# Side-chain changes in a minibinder against a cupin domain

The starting design is an 80-residue minibinder that sits on a cupin type-2 domain-containing protein from Actinomycetes, mainly through its first and third helices.

Target: MSAPSLGQHVMVGKLPTTFEVLADQVADAYSVVRQIIPPAVLMLPHTHENEDQVAIVLRGHLGVLVGAREWTVGPGEIAVRPRGLVHSVWNATSEDVEILEITSPGGFEHYFVSMGDLTARDALAQAPQLAAEWRISQSPEIAARLAEQFGVAL

Starting design: DEDEDDDDDEEFDEEDSKKGGKGFKYVLKLLKKNNFDDDDEFDDEDDEEYGLTPKEKKVAKKHYRHLRRVIKRIIKEREK

The two are predicted to dock like this:
Amino acid sequence: MSAPSLGQHVMVGKLPTTFEVLADQVADAYSVVRQIIPPAVLMLPHTHENEDQVAIVLRGHLGVLVGAREWTVGPGEIAVRPRGLVHSVWNATSEDVEILEITSPGGFEHYFVSMGDLTARDALAQAPQLAAEWRISQSPEIAARLAEQFGVAL
Amino acid sequence: DEDEDDDDDEEFDEEDSKKGGKGFKYVLKLLKKNNFDDDDEFDDEDDEEYGLTPKEKKVAKKHYRHLRRVIKRIIKEREK
């Protein structure tokens, strides 16, 4: 439905999100959003068929799952989340985590703006269909394990 | 410097964008190595492990410099 504008702000679920680089600025090579991950928030573990993602942590300490590996990423550090591997991020701390989310190739900003629209319309029940359209598979059983382990929630 | 290149937008063509996977991993290596400062030093260490041609490396370095400028701008805005 919508195309994002540079500098636009949306809520992607619980995450304040700002569009920092749109794919058309870089010949579809990548896109960048800036996100704040509030305390106790867990992103639903998922696997991309078509995208690699990288988080650069600007502030705070981010929990990261990639495949079977779990670790923590702090300010100035990078978490690489390749396509084909399940990944998730969470904030198990009491302070906000702020990241740059770089997605390659470009075009994924349309997924983020679509999630923003679902969030604004209180229609997140449609998020699984949107994920399927983007060939993103979801792993809710892993979510339950991480939630209990780290005291975080979707 | 290359930031003042009048046609920098035109150097992101369709062929270059379709190679995001390998080229993007190289960009990430550069980001980690240079810690977001003005250090633009590029060397040949481990470059062949990414499978990039000289042209592909050139495009990836342009992406790296663009990302670095974006990151520095965001960090600077947060300090104000």

The binder's Phe24, Leu28, Ile71 and Ile74 lie against largely hydrophobic strand residues of the target, including Val54, Ile56, Leu100 and Ile102. Its Phe12, His63, His66, Leu67 and Val70 surround a patch formed by target Val21, Val26 and Tyr30. At the margin, binder Arg73 and Arg78 form salt bridges with target Glu20 and Glu98, respectively.

All structures are computed, and the effect of each change is inferred from how a prediction rates the interface, not from measurement. Each design is built on and compared with the template, the best design up to that point.

## The patch around target Val26

F12L lowers predicted affinity. In the template, Phe12 reaches from a binder loop to target Val26 and Ala27, whereas the leucine design cannot be placed reliably on the target. Leucine is also hydrophobic, so the size or flat face of the ring may be what matters.

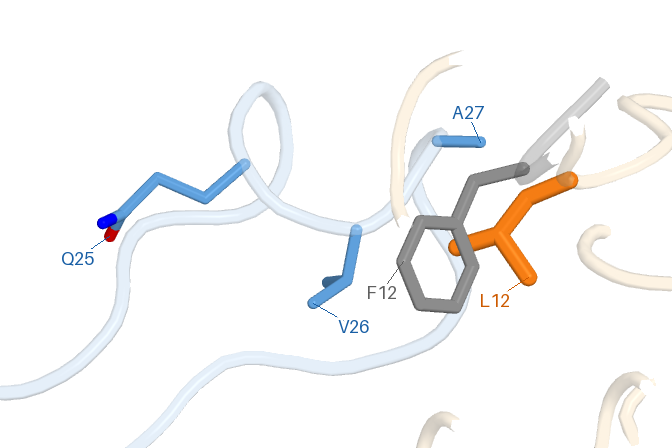
F12L is shown near target Gln25, Val26 and Ala27, with the old side chain in gray, the new one in orange and target residues in blue. These views use one predicted model apiece and draw its polar contacts as dashes; some don't hold up in repeat predictions, and the text doesn't count them.

H66F has a positive predicted effect and becomes the template. His66, in the binder's third helix, lies against target Val21 and Val26 and hydrogen-bonds to Tyr30. Phenylalanine keeps the valine contacts, and binder His63 takes over the hydrogen bond, while binder Phe24 loses touch with target Ser104. A nonpolar ring plausibly suits the valines better than a polar imidazole.

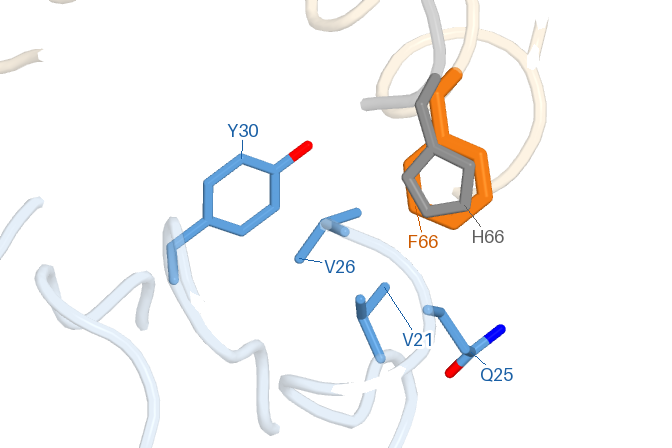
H66F is shown with target Val21, Gln25, Val26 and Tyr30.

With F66N, predicted affinity is much lower. The ring that covered target Val21 and Val26 gives way to a short amide, and the binder has no dependable placement. Asparagine is probably too small and polar for this surface.

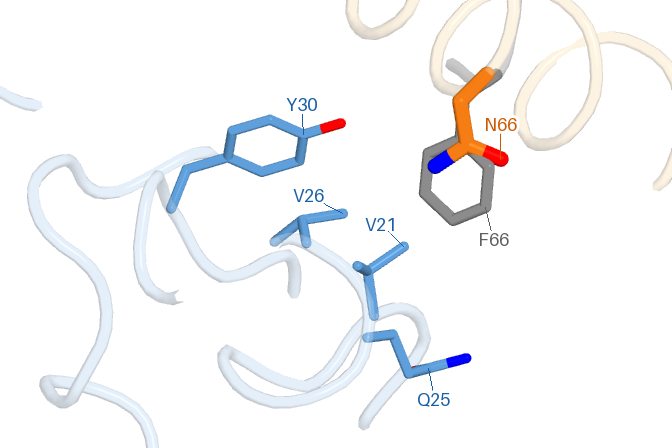
F66N is shown beside target Val21, Gln25, Val26 and Tyr30.

## The target's strands and adjoining loop

F36L leaves predicted affinity about the same, and the template stays. Phe36, in a binder loop, only grazes target Ile56 and Gly76, and leucine retains a light touch on Gly76. Elsewhere, binder Phe24 meets target Ser104 and binder Leu67 meets Ile102. The ring at 36 seems to contribute little.

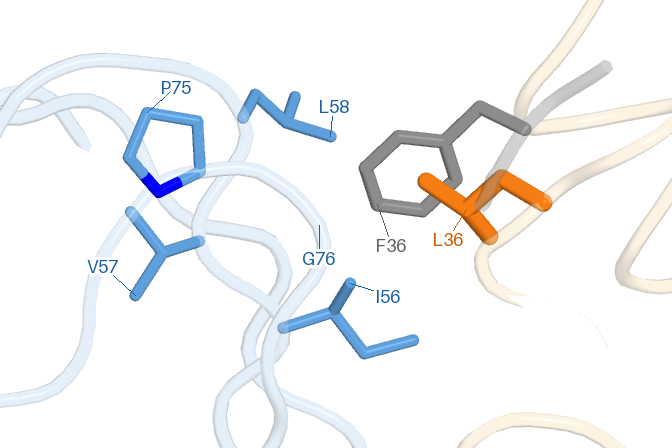
F36L is shown with target Ile56, Val57, Leu58, Pro75 and Gly76.

The predicted effect of S17F/L31F/F66Q is strongly negative. In the template's first helix, Ser17 brushes target Ala27 and Ala29, and Leu31 brushes Ile56 and Ile78, while Phe66 covers Val21 and Val26. The new design's position is uncertain. Another amide at 66 could explain the loss, as with F66N, but the added phenylalanines may also contribute.

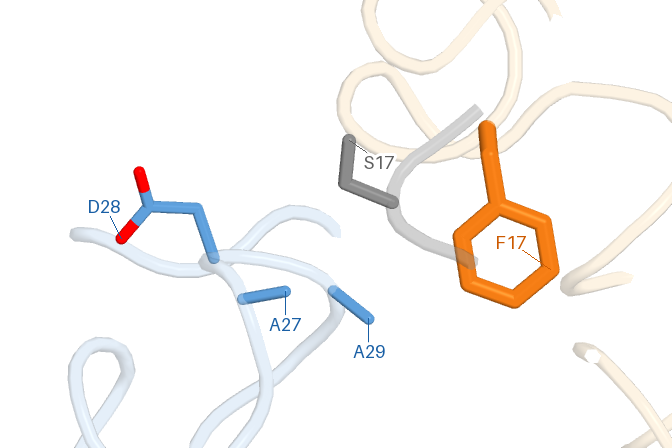
S17F is shown near target Ala27, Asp28 and Ala29.

V70T is neutral in the prediction and is not kept. Val70, in the binder's third helix, rests against target Val21, which the similarly shaped but more polar threonine touches only lightly. Binder Ile74 loses contact with target Arg34, and binder Phe24 gains Ser104. Some polarity appears tolerable here.

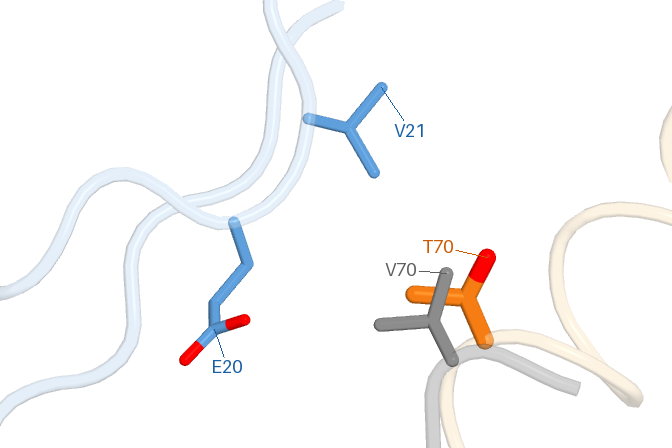
V70T is shown with target Glu20 and Val21.

Predicted affinity is lower for F12E/F36L/I71L. The changes replace the ring over target Val26 and Ala27, the light contact with Ile56 and Gly76, and the isoleucine against Leu100, and no reliable complex emerges. Since F36L alone is neutral and F12L is unfavorable, a charge at 12 is a reasonable suspect, although I71L is not tested separately.

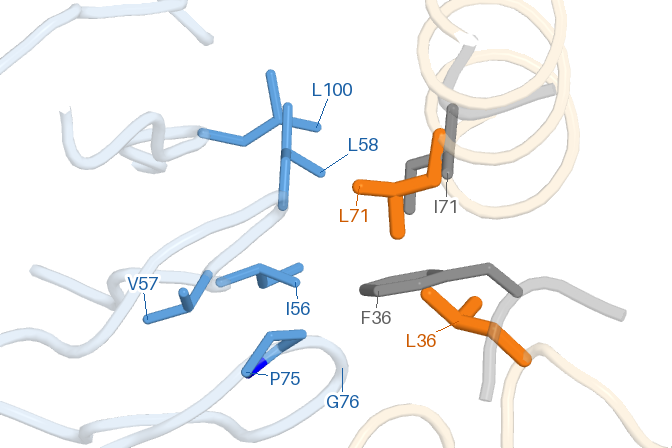
I71L and F36L are shown with target Ile56, Val57, Leu58, Pro75, Gly76 and Leu100.

## The first helix and the interface margins

K19I raises predicted affinity and is carried forward. Neither lysine nor isoleucine at this first-helix position touches the target consistently, so the contacts do not explain the gain.

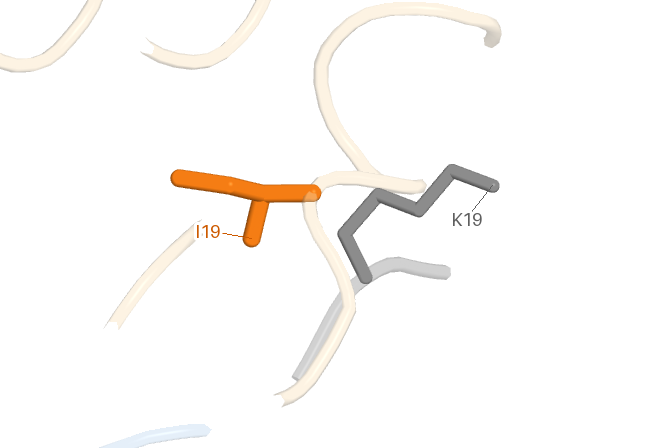
K19I is shown with no target residue close enough to be drawn.

I71Y makes no appreciable difference to predicted affinity and is set aside. Ile71, in the binder's third helix, contacts target Leu100, and the larger tyrosine also reaches Ile56 and Leu58. Binder Phe24, Leu28 and His63 pick up target Ser104, Val80 and Val26, respectively, while binder Phe36 leaves Gly76. The site evidently has room for a ring, but broader contact brings no predicted benefit.

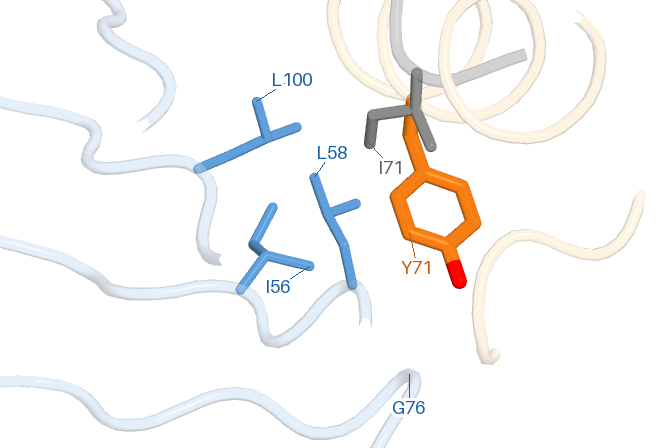
I71Y is shown with target Ile56, Leu58, Gly76 and Leu100.

For D16S, predicted affinity is essentially unchanged, and the template is retained. Asp16, in the first helix, skims target Ala29, whereas serine makes no persistent contact. Binder Ile19, Phe24 and Lys32 now meet target Ala29, Ser104 and Ile78, respectively, and binder Ser17 loses Ala27. The negative charge at 16 seems dispensable.

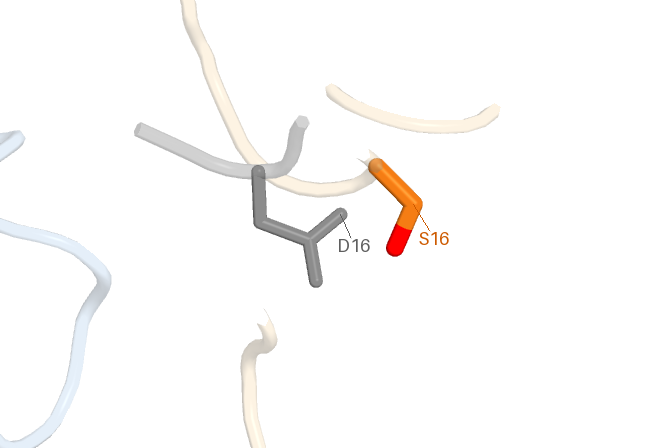
D16S is shown with the old binder laid onto the new pose and no target residue near enough to be drawn.

The predicted effect of F42Y is negligible, so it is not adopted. This binder loop position has no regular contact with the target before or after, which may be why the added hydroxyl goes unnoticed.

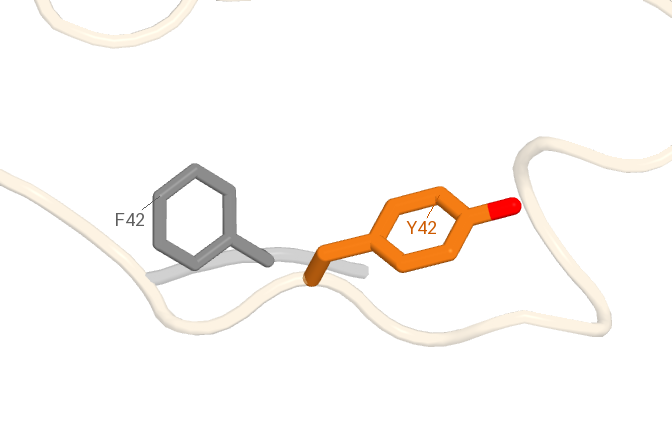
F42Y is shown without target residues, as none lies close enough.

K32R also leaves predicted affinity level, and the template stands. Lys32, in the first helix, just reaches target Ile78, and arginine lies more fully against it. Binder Arg78, meanwhile, comes close to the like-charged target Arg34. Either long basic side chain appears acceptable at 32.

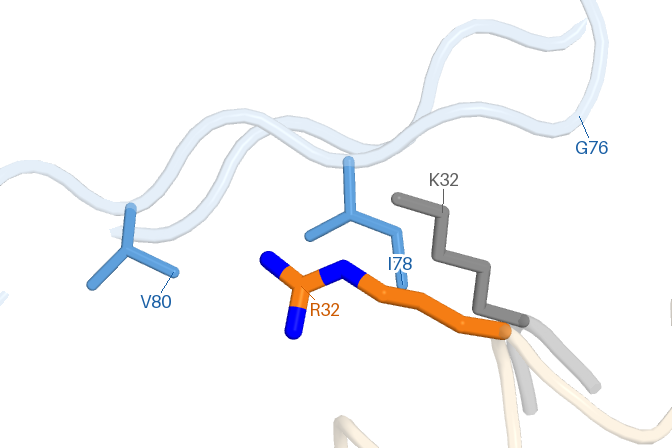
K32R is shown with target Gly76, Ile78 and Val80.

S17G/G21Q/K25P gives higher predicted affinity and becomes the template. All of these positions lie in the binder's first helix. Ser17 rests on target Ala27, whereas glycine lightly touches Val26, Ala27 and Ala29. Gly21 has no lasting contact, but glutamine hydrogen-bonds to the backbone of target Asp28 and lies against Ala29 and Pro105. Position 25 stays out of steady contact, although proline could alter the helix. The glutamine offers the most visible explanation, but no design separates it from the other changes.

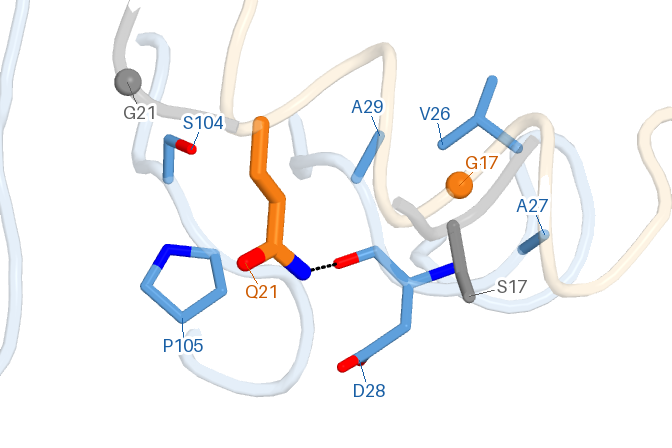
G21Q and S17G are shown near target Val26, Ala27, Asp28, Ala29, Ser104 and Pro105, with the old binder laid onto the new pose.

## Nonpolar contacts of the first and third helices

F66Y has little predicted effect, and phenylalanine stays. Phe66 by now contacts target Val21, Val26 and Tyr30, and tyrosine keeps the valines but not Tyr30. Alongside the histidine and amide designs, this suggests that a large, mostly nonpolar ring is the useful feature.

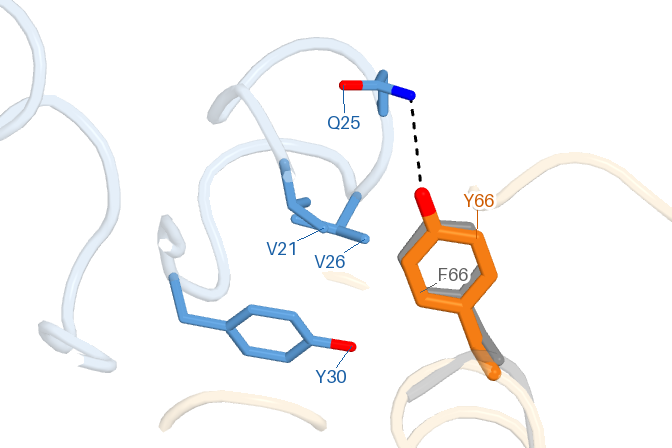
F66Y is shown with target Val21, Gln25, Val26 and Tyr30.

With L28V, the predicted effect is positive, and the change joins the template. Both side chains extend from the first helix to target Val54. The smaller valine may fit more comfortably against the strand, but the unchanged contact does not establish a reason.

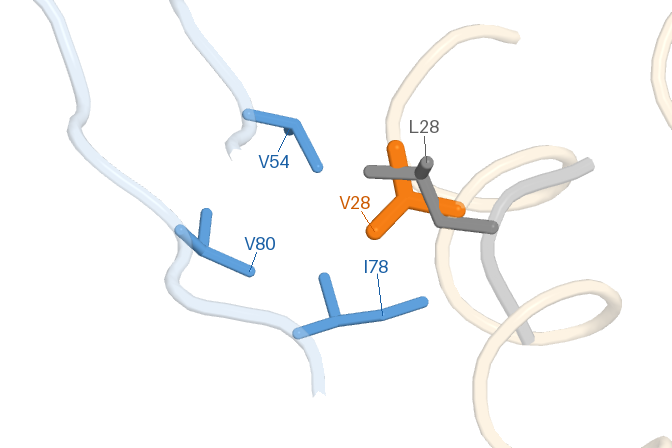
L28V is shown with target Val54, Ile78 and Val80.

F24L/V70T/K80Q yields similar predicted affinity and is not kept. Binder Phe24 spans target Tyr30, Asp52, Val54, Ile102 and Ser104, whereas leucine only brushes Val54 and Ser104. Thr70 again loosens the contact with target Val21, and binder position 80 makes no steady contact in either form. Binder Phe66 loses target Tyr30, and binder Phe36 regains Gly76. The shrunken contacts do not account for the neutral result, although the changes could offset one another.

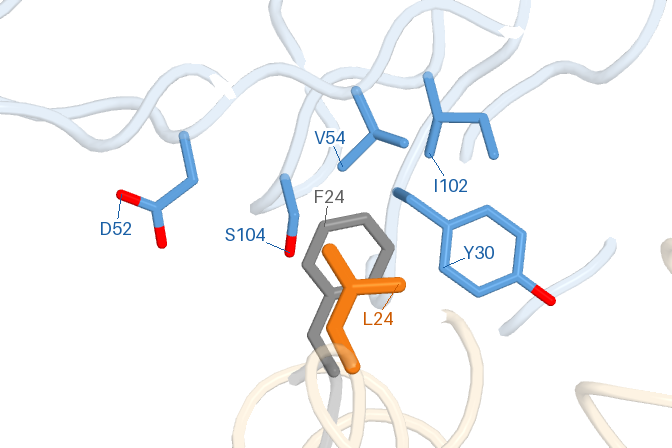
F24L is shown with target Tyr30, Asp52, Val54, Ile102 and Ser104.

## The resulting interface

The best design overall carries S17G/K19I/G21Q/K25P/L28V/H66F. Its interface is confidently modelled, and its predicted affinity is much higher than that of the starting design.

Final design: DEDEDDDDDEEFDEEDGKIGQKGFPYVVKLLKKNNFDDDDEFDDEDDEEYGLTPKEKKVAKKHYRFLRRVIKRIIKEREK

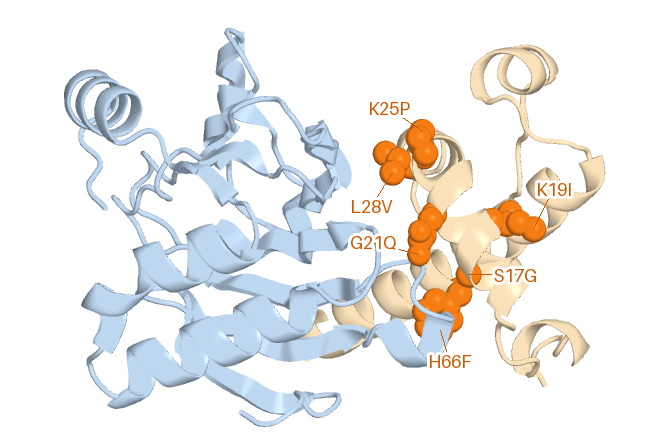
The whole final complex is shown with the target in pale blue, the binder in pale orange and the side chains that differ from the start as orange spheres.

The predictions favor aromatic cover for the target's Val21, Val26 and Tyr30 patch: phenylalanine or tyrosine at binder position 66 and phenylalanine at 12, with His63 hydrogen-bonding to Tyr30. On the strands, they favor valine over leucine at 28, against target Val54. Binder Phe24, Leu67, Ile71 and Ile74 complete the nonpolar surface around target Leu100 and Ile102, although tyrosine is tolerated at 71 and the ring at 24 is not shown to be essential. Binder Arg78 retains its salt bridge to target Glu98, despite lying near Arg59.

Glutamine at 21, reaching the backbone of target Asp28, is favored as part of a set with Gly17 and Pro25, and isoleucine at 19 is favored without a clear structural reason. The changes tried at 16, 32, 36, 42 and 70 make little predicted difference on their own. The predictions argue against giving up the ring at 12 and, most strongly, against a small polar amide at 66.